Worked variants of a minibinder against an L,D-TPase catalytic domain

The target is an L,D-TPase catalytic domain-containing protein from Alphaproteobacteria: MDVVVSRSGIGKIGNFRFKCCLGRRGVAYEKSEGDHKTPIGTFPLRYIMYRKDRIKKPKTNLSVYTIKKNHGCCDNPNGTNYNKIYIKKGTIDKESLWRKDFLYNIIIVIGYNDQPIQKGKGSAIFIHLSTKKYNPTKGCIGLHLKDMKKLLSYNLRNIKII

The starting binder, a minibinder of 72 residues: MSEEIEDQIAFMKDVQDTEEVRRLAELYEQGKAQEIKELAKELLASGPADEDAEGEIKFALKRIIEIIEEEQ

Computed backbone of the complex, before any changes:
């Protein structure tokens, strides 16, 4: 099943509807790195990562991996690991998936700009947890934990962002 | 007081909406940081009612205490 997310901050799959937040500057047909926009289009949902030290393994049809302290996602368009989740070699932590807050306790990796990766078209687009007030993101999609758990109960395939 | 404390309390409500979690929310609205820390420590010592929620609640309570201690 595909999840549909509107620029107005409403997600839908089957009969389930949920509130979500998106990029601070809205949506884009042609996203670029650092534009704070959520990409419009249909993308596969690749897999899930989660904090094994904080939560039980999520129950889902998607492949599930653990977040490690040394996991990063490169957002430098000139980097060899651009838009890849990779093992950091002790560099600056602003690419880290290992956060102090709960926002990345569960992430769903969206297959945006990943086959093939185009330099500068945007990176690290996830579905993750939101703050209580749905504070805007840098381009990711955020939702509350209860809604994330219910979303993961579906047989997930793609996200369509409109 | 940090908005992350409010966010962690809301996260706990999503995990398990208990009277104790609602009490934390009331204390947050009242700006009573020391009382939040004391209640969070008490809840850590007694453990969550639901074993399935233990890791999520324990993390949130520990993070709340950490934030308050950093602000002191």
């Amino acid at each position: 099943m595909d999840v549909v997310v509107s620029r107005s901050g409403i997600g839908k799959i089957g009969n389930f509807r949920f509130k979500c937040c998106l990029g601070r500057r809205g949506v884009a047909y042609e996203k670029s790195e650092g534009d704070h926009k959520t990409p419009i289009g249909t993308f596969p949902l690749r897999y899930i990562m989660y904090r094994k030290d904080r939560i039980k393994k999520p129950k889902t049809n998607l492949s599930v991996y653990t977040i490690k302290k040394n996991h990063g996602c490169c957002d430098n368009p000139n980097g060899t690991n651009y838009n890849k989740i990779y093992i950091k070699k002790g560099t600056i932590d602003k690419e880290s998936l290992w956060r102090k807050d709960f926002l990345y306790n569960i992430i769903i990796v969206i297959g945006y700009n990943d086959q093939p990766i185009q330099k500068g078209k945007g990176s690290a687009i996830f579905i993750h947890l939101s703050t209580k007030k749905y504070n805007p993101t840098k381009g990711c999609i955020g939702l509350h934990l209860k809604d994330m758990k219910k979303l993961l109960s579906y047989n997930l395939r793609n996200i369509k962002i409109i | 007081m940090s908005e992350e404390i409010e966010d962690q309390i809301a996260f706990m409500k999503d995990v398990q909406d208990t009277e104790e979690v609602r009490r934390l929310a009331e204390l947050y609205e009242q700006g009573k940081a020391q009382e939040i820390k004391e209640l969070a420590k008490e809840l850590l010592a007694s453990g969550p009612a639901d074993e399935d929620a233990e890791g999520e609640i324990k993390f949130a309570l520990k993070r709340i205490i950490e934030i308050i201690e950093e602000e002191q």

Enzymes of the L,D-transpeptidase family crosslink peptidoglycan in bacterial cell walls. The site is a patch of the target built from loop residues R54 to K56, K100 to N105 and S130 to K133, together with I106 on a strand and L145, K146 and K149 on a helix. Target F102 offers an aromatic surface, and several lysines surround it with positive charge. The binder covers the patch mainly with its helix 1 and helix 4. Every structure and every effect on binding described here is computed by a prediction model, not measured. A variant replaces the current lead only if its predicted binding is better; otherwise the lead stands and the next variant starts from it again.

Problem 1. The variant carries E4I and F11L in helix 1 and E56K in helix 4. In the starting design, E4 packs against target D101, F11 against target F102 and L145, and E56 against target I55, with a salt bridge to target K149 and a backbone-to-backbone hydrogen bond with target R54. What verdict would you give E4I, F11L and E56K for binding the target?

Solution. Unfavourable; predicted binding goes down by a large margin. The model finds no pose it trusts, so there are no new contacts to read. One likely contributor is E56K, which sets a positive charge where a negative one had paired with K149.

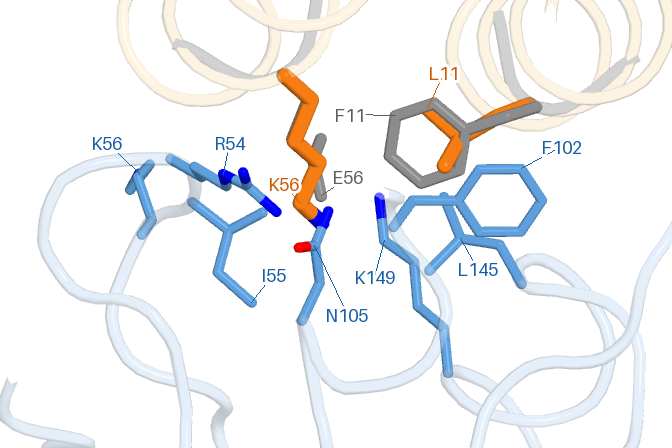
Close-up of F11L and E56K laid onto the earlier design's pose, with the old side chains in gray, the new ones in orange and target residues including F102, L145 and K149 in blue. In every panel, a dashed line is a polar contact in that particular model; some don't hold up in repeat predictions, and the text doesn't count them.

Problem 2. The variant carries G55A, E56Y and F59N. G55, in the loop before helix 4, only grazes target R54; E56 has the contacts given above; F59, in helix 4, packs on target R54 and F102. Is binding to the target enhanced by the G55A, E56Y, F59N variant?

Solution. No, it is predicted to be diminished. The pose is again unreliable, and with three mutations made together, the fault cannot be assigned to any one of them.

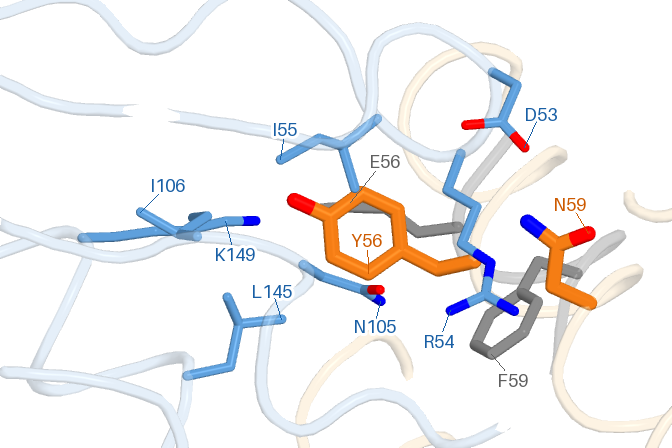
Close-up of E56Y and F59N, with target residues including R54, I55, N105, L145 and K149.

Problem 3. The variant carries K13E and E56Y. K13, in helix 1, has no steady contact with the target, while E56 holds its salt bridge to target K149. Tell me if K13E with E56Y compromises binding.

Solution. Yes, binding is predicted to be compromised. No dependable pose emerges, and since K13 touches nothing to begin with, the contacts do not explain the drop.

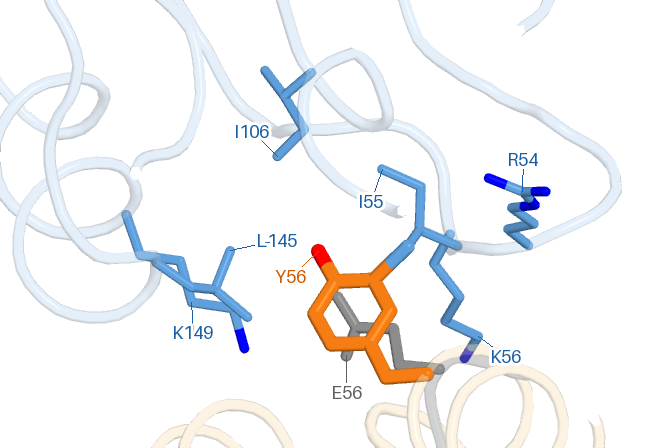
Close-up of E56Y, with target residues including R54, I55, I106, L145 and K149.

Problem 4. The variant carries Q8L, A10S and E56Y. In helix 1, Q8 packs on target F102 and A10 on target K132; E56 is as before. What verdict would you give Q8L, A10S and E56Y for binding the target?

Solution. Favourable; predicted binding goes up, and all three mutations enter the current lead. L8 still packs on F102 and S10 on K132. Y56 gives up the salt bridge but keeps the backbone hydrogen bond with R54 and packs on I55, L145 and K149. A likely reason is that L8 and Y56 offer more nonpolar surface to F102 and L145, though no variant separates the three.

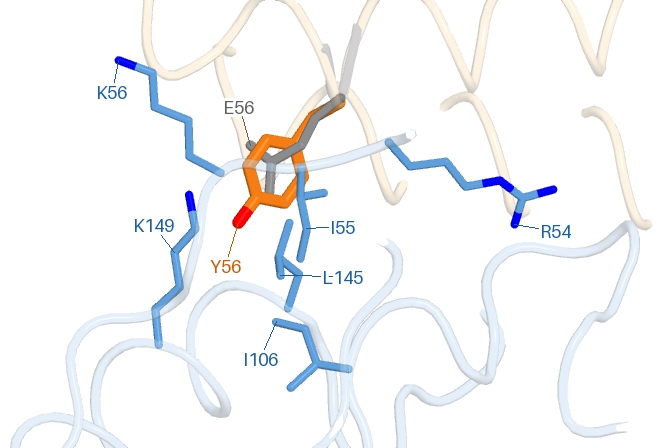
Close-up of E56Y, with target residues including R54, I55, I106, L145 and K149.

Problem 5. The variant carries D7F, E51D and Y56N. D7, in helix 1, packs on target F102 and T131, and its side chain hydrogen-bonds to the backbone of target K132. E51, in the loop before helix 4, forms a salt bridge with target K56, and Y56 packs on target I55, L145 and K149. Is binding enhanced by the D7F, E51D, Y56N variant?

Solution. No, it is predicted to be much diminished, with no pose to rely on. D7F probably hurts, because phenylalanine's side chain cannot make the hydrogen bond that D7 makes.

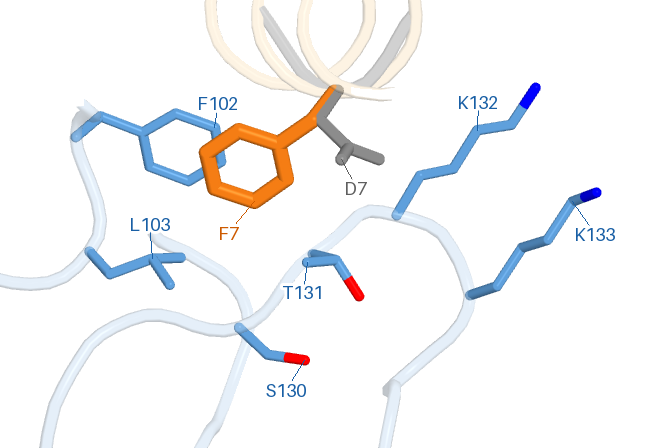
Close-up of D7F laid onto the earlier design's pose, with target residues including F102, T131, K132 and K133.

Problem 6. The variant carries D7H and R63E. D7 has the contacts just described, and R63, in helix 4, packs on target K100. Tell me if D7H with R63E compromises binding.

Solution. Yes, binding is predicted to be badly compromised, and the pose is not credible. Histidine lacks aspartate's full negative charge, which may matter beside K132, but R63E changes at the same time.

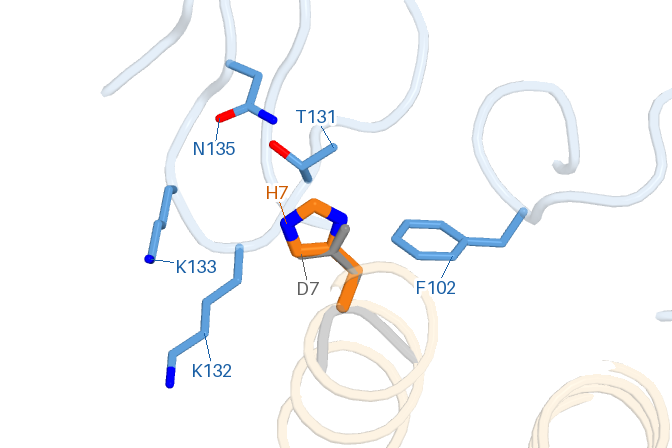
Close-up of D7H laid onto the earlier design's pose, with target residues including F102, T131, K132 and K133.

Problem 7. The variant carries F11Y, F59G and R63Q. In the current lead, F11 packs on target F102, L129 and L145, F59 on target R54 and F102, and R63 on target K100. What verdict would you give F11Y, F59G and R63Q for binding the target?

Solution. Unfavourable; predicted binding goes down. Y11 keeps the packing of F11 and adds a hydrogen bond to N105, and Q63 hydrogen-bonds to the backbone of K100. G59, however, has no steady contact, and Y56 no longer packs on K149. Glycine has no side chain to offer, which probably outweighs the gains.

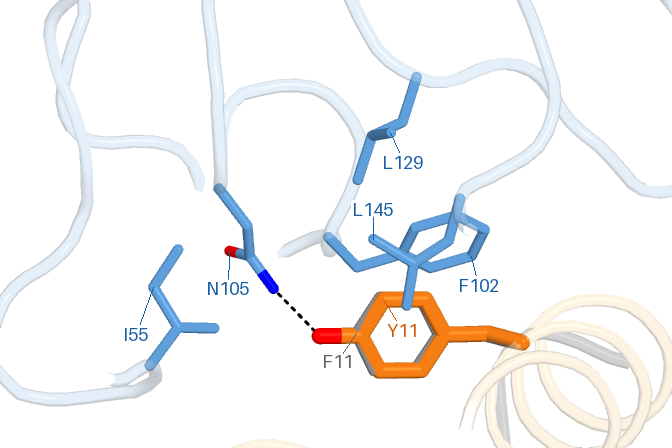
Close-up of F11Y, with target residues F102, N105, L129 and L145 among those drawn.

Problem 8. The variant carries E6S and L8G, both in helix 1. E6 packs on target K132 and forms a salt bridge with it; L8 packs on target F102. Is binding enhanced by the E6S, L8G variant?

Solution. No, it is predicted to be greatly diminished. S6 and G8 scarcely reach K132 and F102, and the backbone hydrogen bond between Y56 and R54 disappears. The likely reason is a joint loss of charge against K132 and nonpolar bulk against F102.

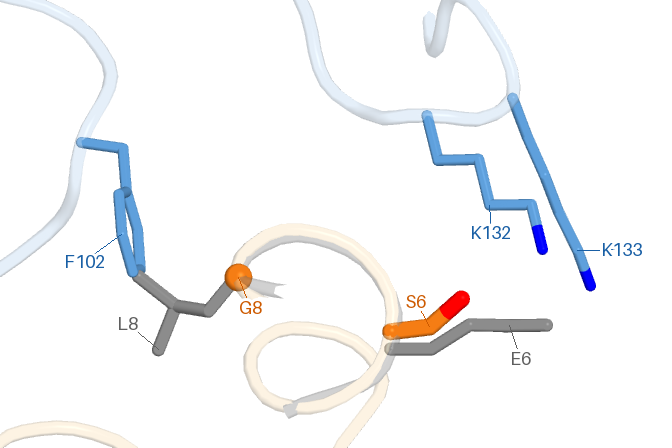
Close-up of E6S and L8G, with target residues F102, K132 and K133.

Problem 9. The variant carries E4I, E6R and D52I. E4 lightly touches target K100 and D101, E6 pairs with target K132, and D52, in the loop before helix 4, forms a salt bridge with target K56. Tell me if E4I, E6R and D52I compromise binding.

Solution. Yes, binding is predicted to be severely compromised, and no placement is trustworthy. E6R probably sets like charges against each other at K132, while D52I removes the negative charge facing K56.

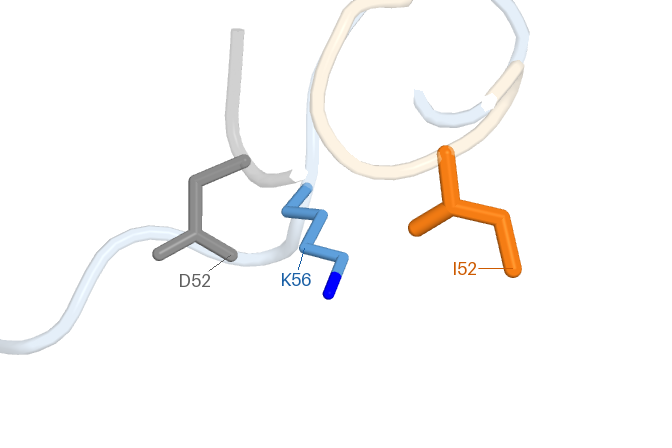
Close-up of D52I laid onto the earlier design's pose, with target residue K56.

Problem 10. The variant carries L8Y, F11M and F59W. All three original residues pack on target F102; F11 also reaches target L129 and L145, and F59 target R54. What verdict would you give L8Y, F11M and F59W for binding the target?

Solution. Unfavourable; predicted binding falls sharply, without a convincing pose. Y8 and W59 are both larger than the residues they replace, so crowding around F102 is a plausible cause, but not a demonstrated one.

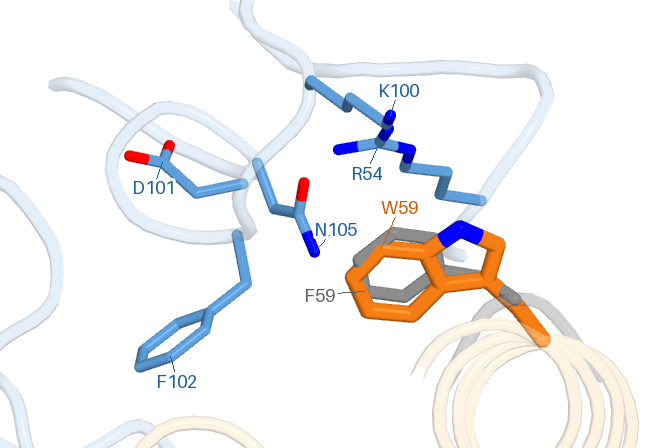
Close-up of F59W, with target residues including R54, D101, F102 and N105.

Problem 11. The variant carries F11Q, D52W and F59D. F11 and F59 both pack on target F102, and D52 pairs with target K56. Is binding enhanced by the F11Q, D52W, F59D variant?

Solution. No, it is predicted to be strongly diminished, and the pose cannot be trusted. Positions 11 and 59 lose their aromatic rings together, which probably leaves F102 poorly covered; D52W also removes a charge facing K56.

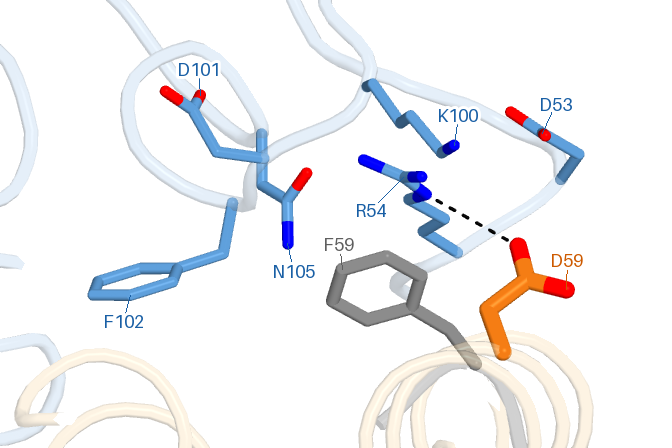
Close-up of F59D, with target residues including R54, D101, F102 and N105.

Problem 12. The variant carries F11Y and F59S. F11 packs on target F102, L129 and L145; F59 packs on target R54 and F102. Tell me if F11Y with F59S compromises binding.

Solution. It doesn't; it is predicted to strengthen it greatly, and both mutations join the current lead. Y11 keeps all of F11's packing and adds a hydrogen bond to N105, while S59 holds on to R54 but not F102. The added polar contact may help, yet Y11 makes the same one in Problem 7, where predicted binding falls, so it is not sufficient alone.

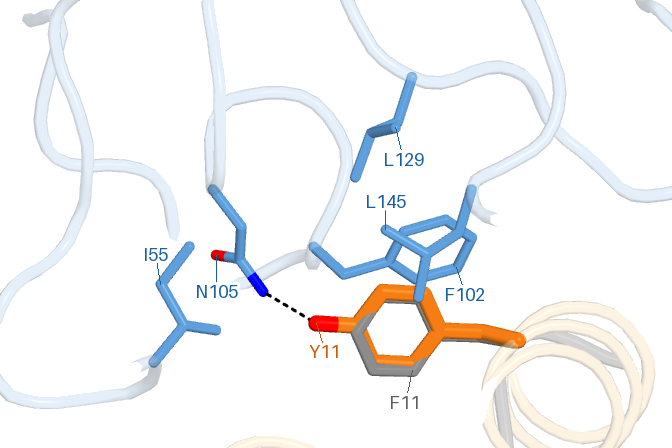
Close-up of F11Y, with target residues F102, N105, L129 and L145 among those drawn.

Problem 13. The variant carries Y11Q and Q30E. Y11 packs on target F102, L129 and L145 and hydrogen-bonds to target N105; Q30, in helix 2, has no steady target contact. What verdict would you give Y11Q and Q30E for binding the target?

Solution. Unfavourable; predicted binding drops steeply. Q11 keeps F102 and L145 but loses L129 and N105. D14 loses its contacts with L145 and Y56 its packing on K149, while V15 gains L145. With S59 in the lead, Y11Q leaves neither position 11 nor 59 aromatic, a likely weakness.

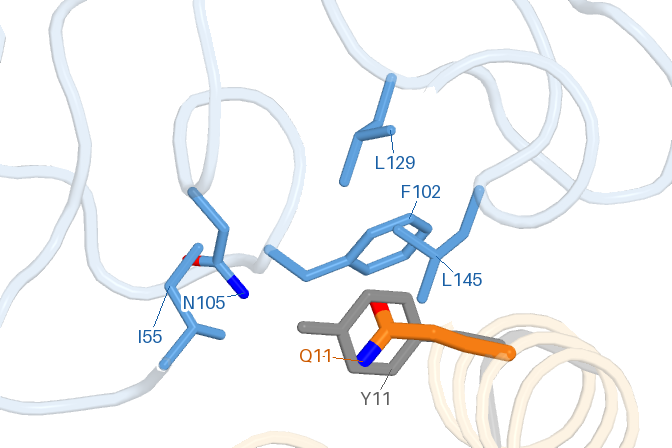
Close-up of Y11Q, with target residues F102, N105, L129 and L145 among those drawn.

Problem 14. The variant carries E4R, D7E and D52E. E4 packs on target D101, D7 on target F102 and T131 with its hydrogen bond to the backbone of K132, and D52 just grazes target K56. Is binding enhanced by the E4R, D7E, D52E variant?

Solution. No, it is predicted to be far weaker. E7 keeps D7's contacts and adds packing on K132, and E52 touches K56 and K149 only lightly. R4 finds no steady partner, L8 stops packing on F102, and D14 loses contacts with L145 and K146. Those losses fit the result, but do not show which mutation causes them.

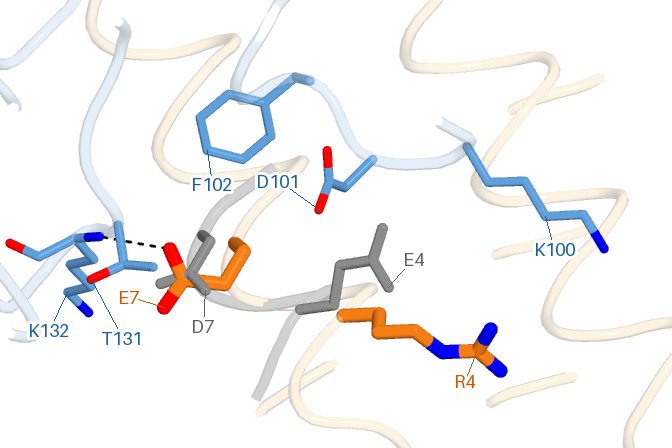
Close-up of D7E and E4R, with target residues K100, D101, F102, T131 and K132.

Problem 15. The variant carries Y11Q, P48K and S59F. Y11 has the contacts given in Problem 13, P48 is a loop residue without steady target contact, and S59 packs on target R54. Tell me if Y11Q, P48K and S59F compromise binding.

Solution. They don't; they are predicted to improve it, and all three become part of the current lead. Q11 packs on F102 and L145, and K48 still touches nothing steadily. F59 packs on R54, F102 and N105. E4 gains F102, and E54 gains a salt bridge with K149 and a backbone-to-backbone hydrogen bond with K56, although D14 loses contacts with L145 and K146. The aromatic ring back at 59 probably makes up for the one lost at 11.

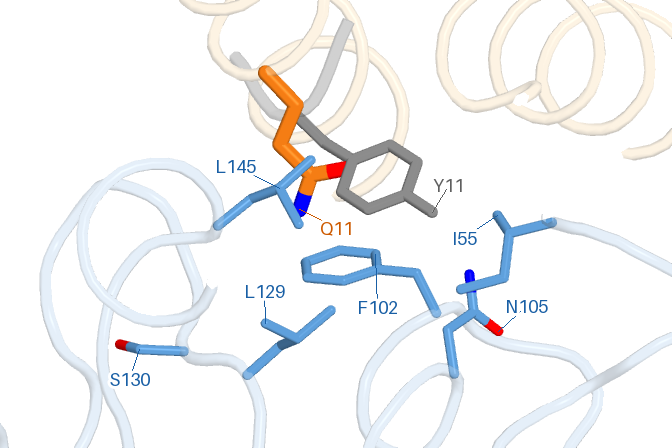
Close-up of Y11Q, with target residues F102, N105, L129, S130 and L145 among those drawn.

Problem 16. The variant carries E6K, D7E and E70V. E6 forms its salt bridge with target K132, D7 hydrogen-bonds to the backbone of K132, and E70, in helix 4, slightly touches target K100. What verdict would you give E6K, D7E and E70V for binding the target?

Solution. Unfavourable; predicted binding collapses, along with confidence in the pose. E6K probably brings lysine against lysine at K132, a clash of like charges.

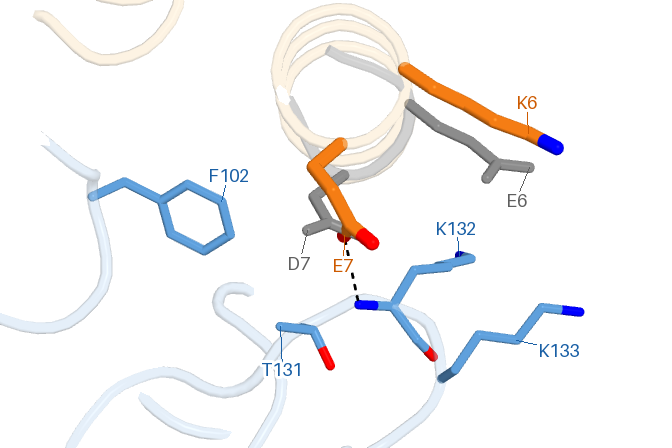
Close-up of D7E and E6K, with target residues F102, T131, K132 and K133.

Problem 17. The variant carries E6S, D7E and S10D. E6 and D7 are as in the previous problem, and S10 packs on target K132. Is binding enhanced by the E6S, D7E, S10D variant?

Solution. No, it is predicted to be much diminished. Yet S6 hydrogen-bonds to K132, E7 keeps D7's contacts and adds packing on K132, D10 forms a salt bridge with K132, and E3 forms one with K133. The listed contacts do not explain so large a fall.

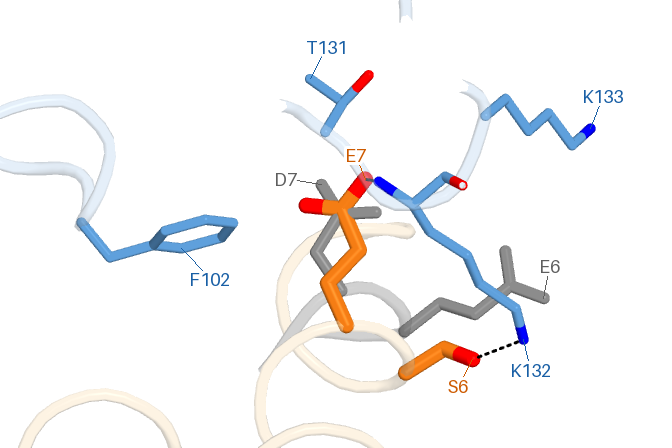
Close-up of D7E and E6S, with target residues F102, T131, K132 and K133.

The best design overall is the variant of Problem 15, predicted to bind far better than the start. It differs from the start by Q8L, A10S, F11Q, P48K and E56Y, with F59 restored: MSEEIEDLISQMKDVQDTEEVRRLAELYEQGKAQEIKELAKELLASGKADEDAEGYIKFALKRIIEIIEEEQ

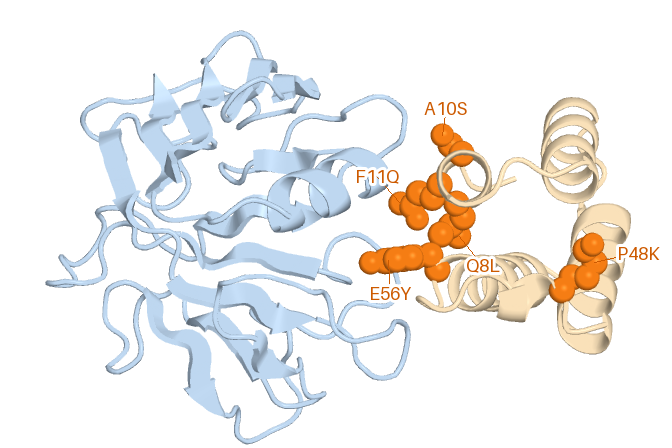
The whole final complex, with the target in pale blue, the binder in pale orange and the side chains that differ from the start as orange spheres.

What does this target want from a binder? The predictions favor nonpolar cover over target F102, supplied by L8 and F59. Positions 11 and 59 seem to work as a pair: Y11 with S59 and Q11 with F59 are both predicted to do well in the lead, whereas variants with no aromatic residue at either position are predicted to do poorly. At 56, tyrosine suits the patch formed by target I55, I106, L145 and K149, though it also appears in two variants that are predicted to fall short.

Around target K132, the predictions favor keeping E6 for its salt bridge and D7 for its hydrogen bond to the backbone. Every replacement tried at either position comes with a large predicted loss, even glutamate at 7, but always alongside other mutations. The same caution applies to E4, D52 and R63, which no successful variant alters. What to avoid, then, is positive charge facing target K132 or K149, glycine where a side chain covers F102, and the assumption that one more contact means stronger predicted binding.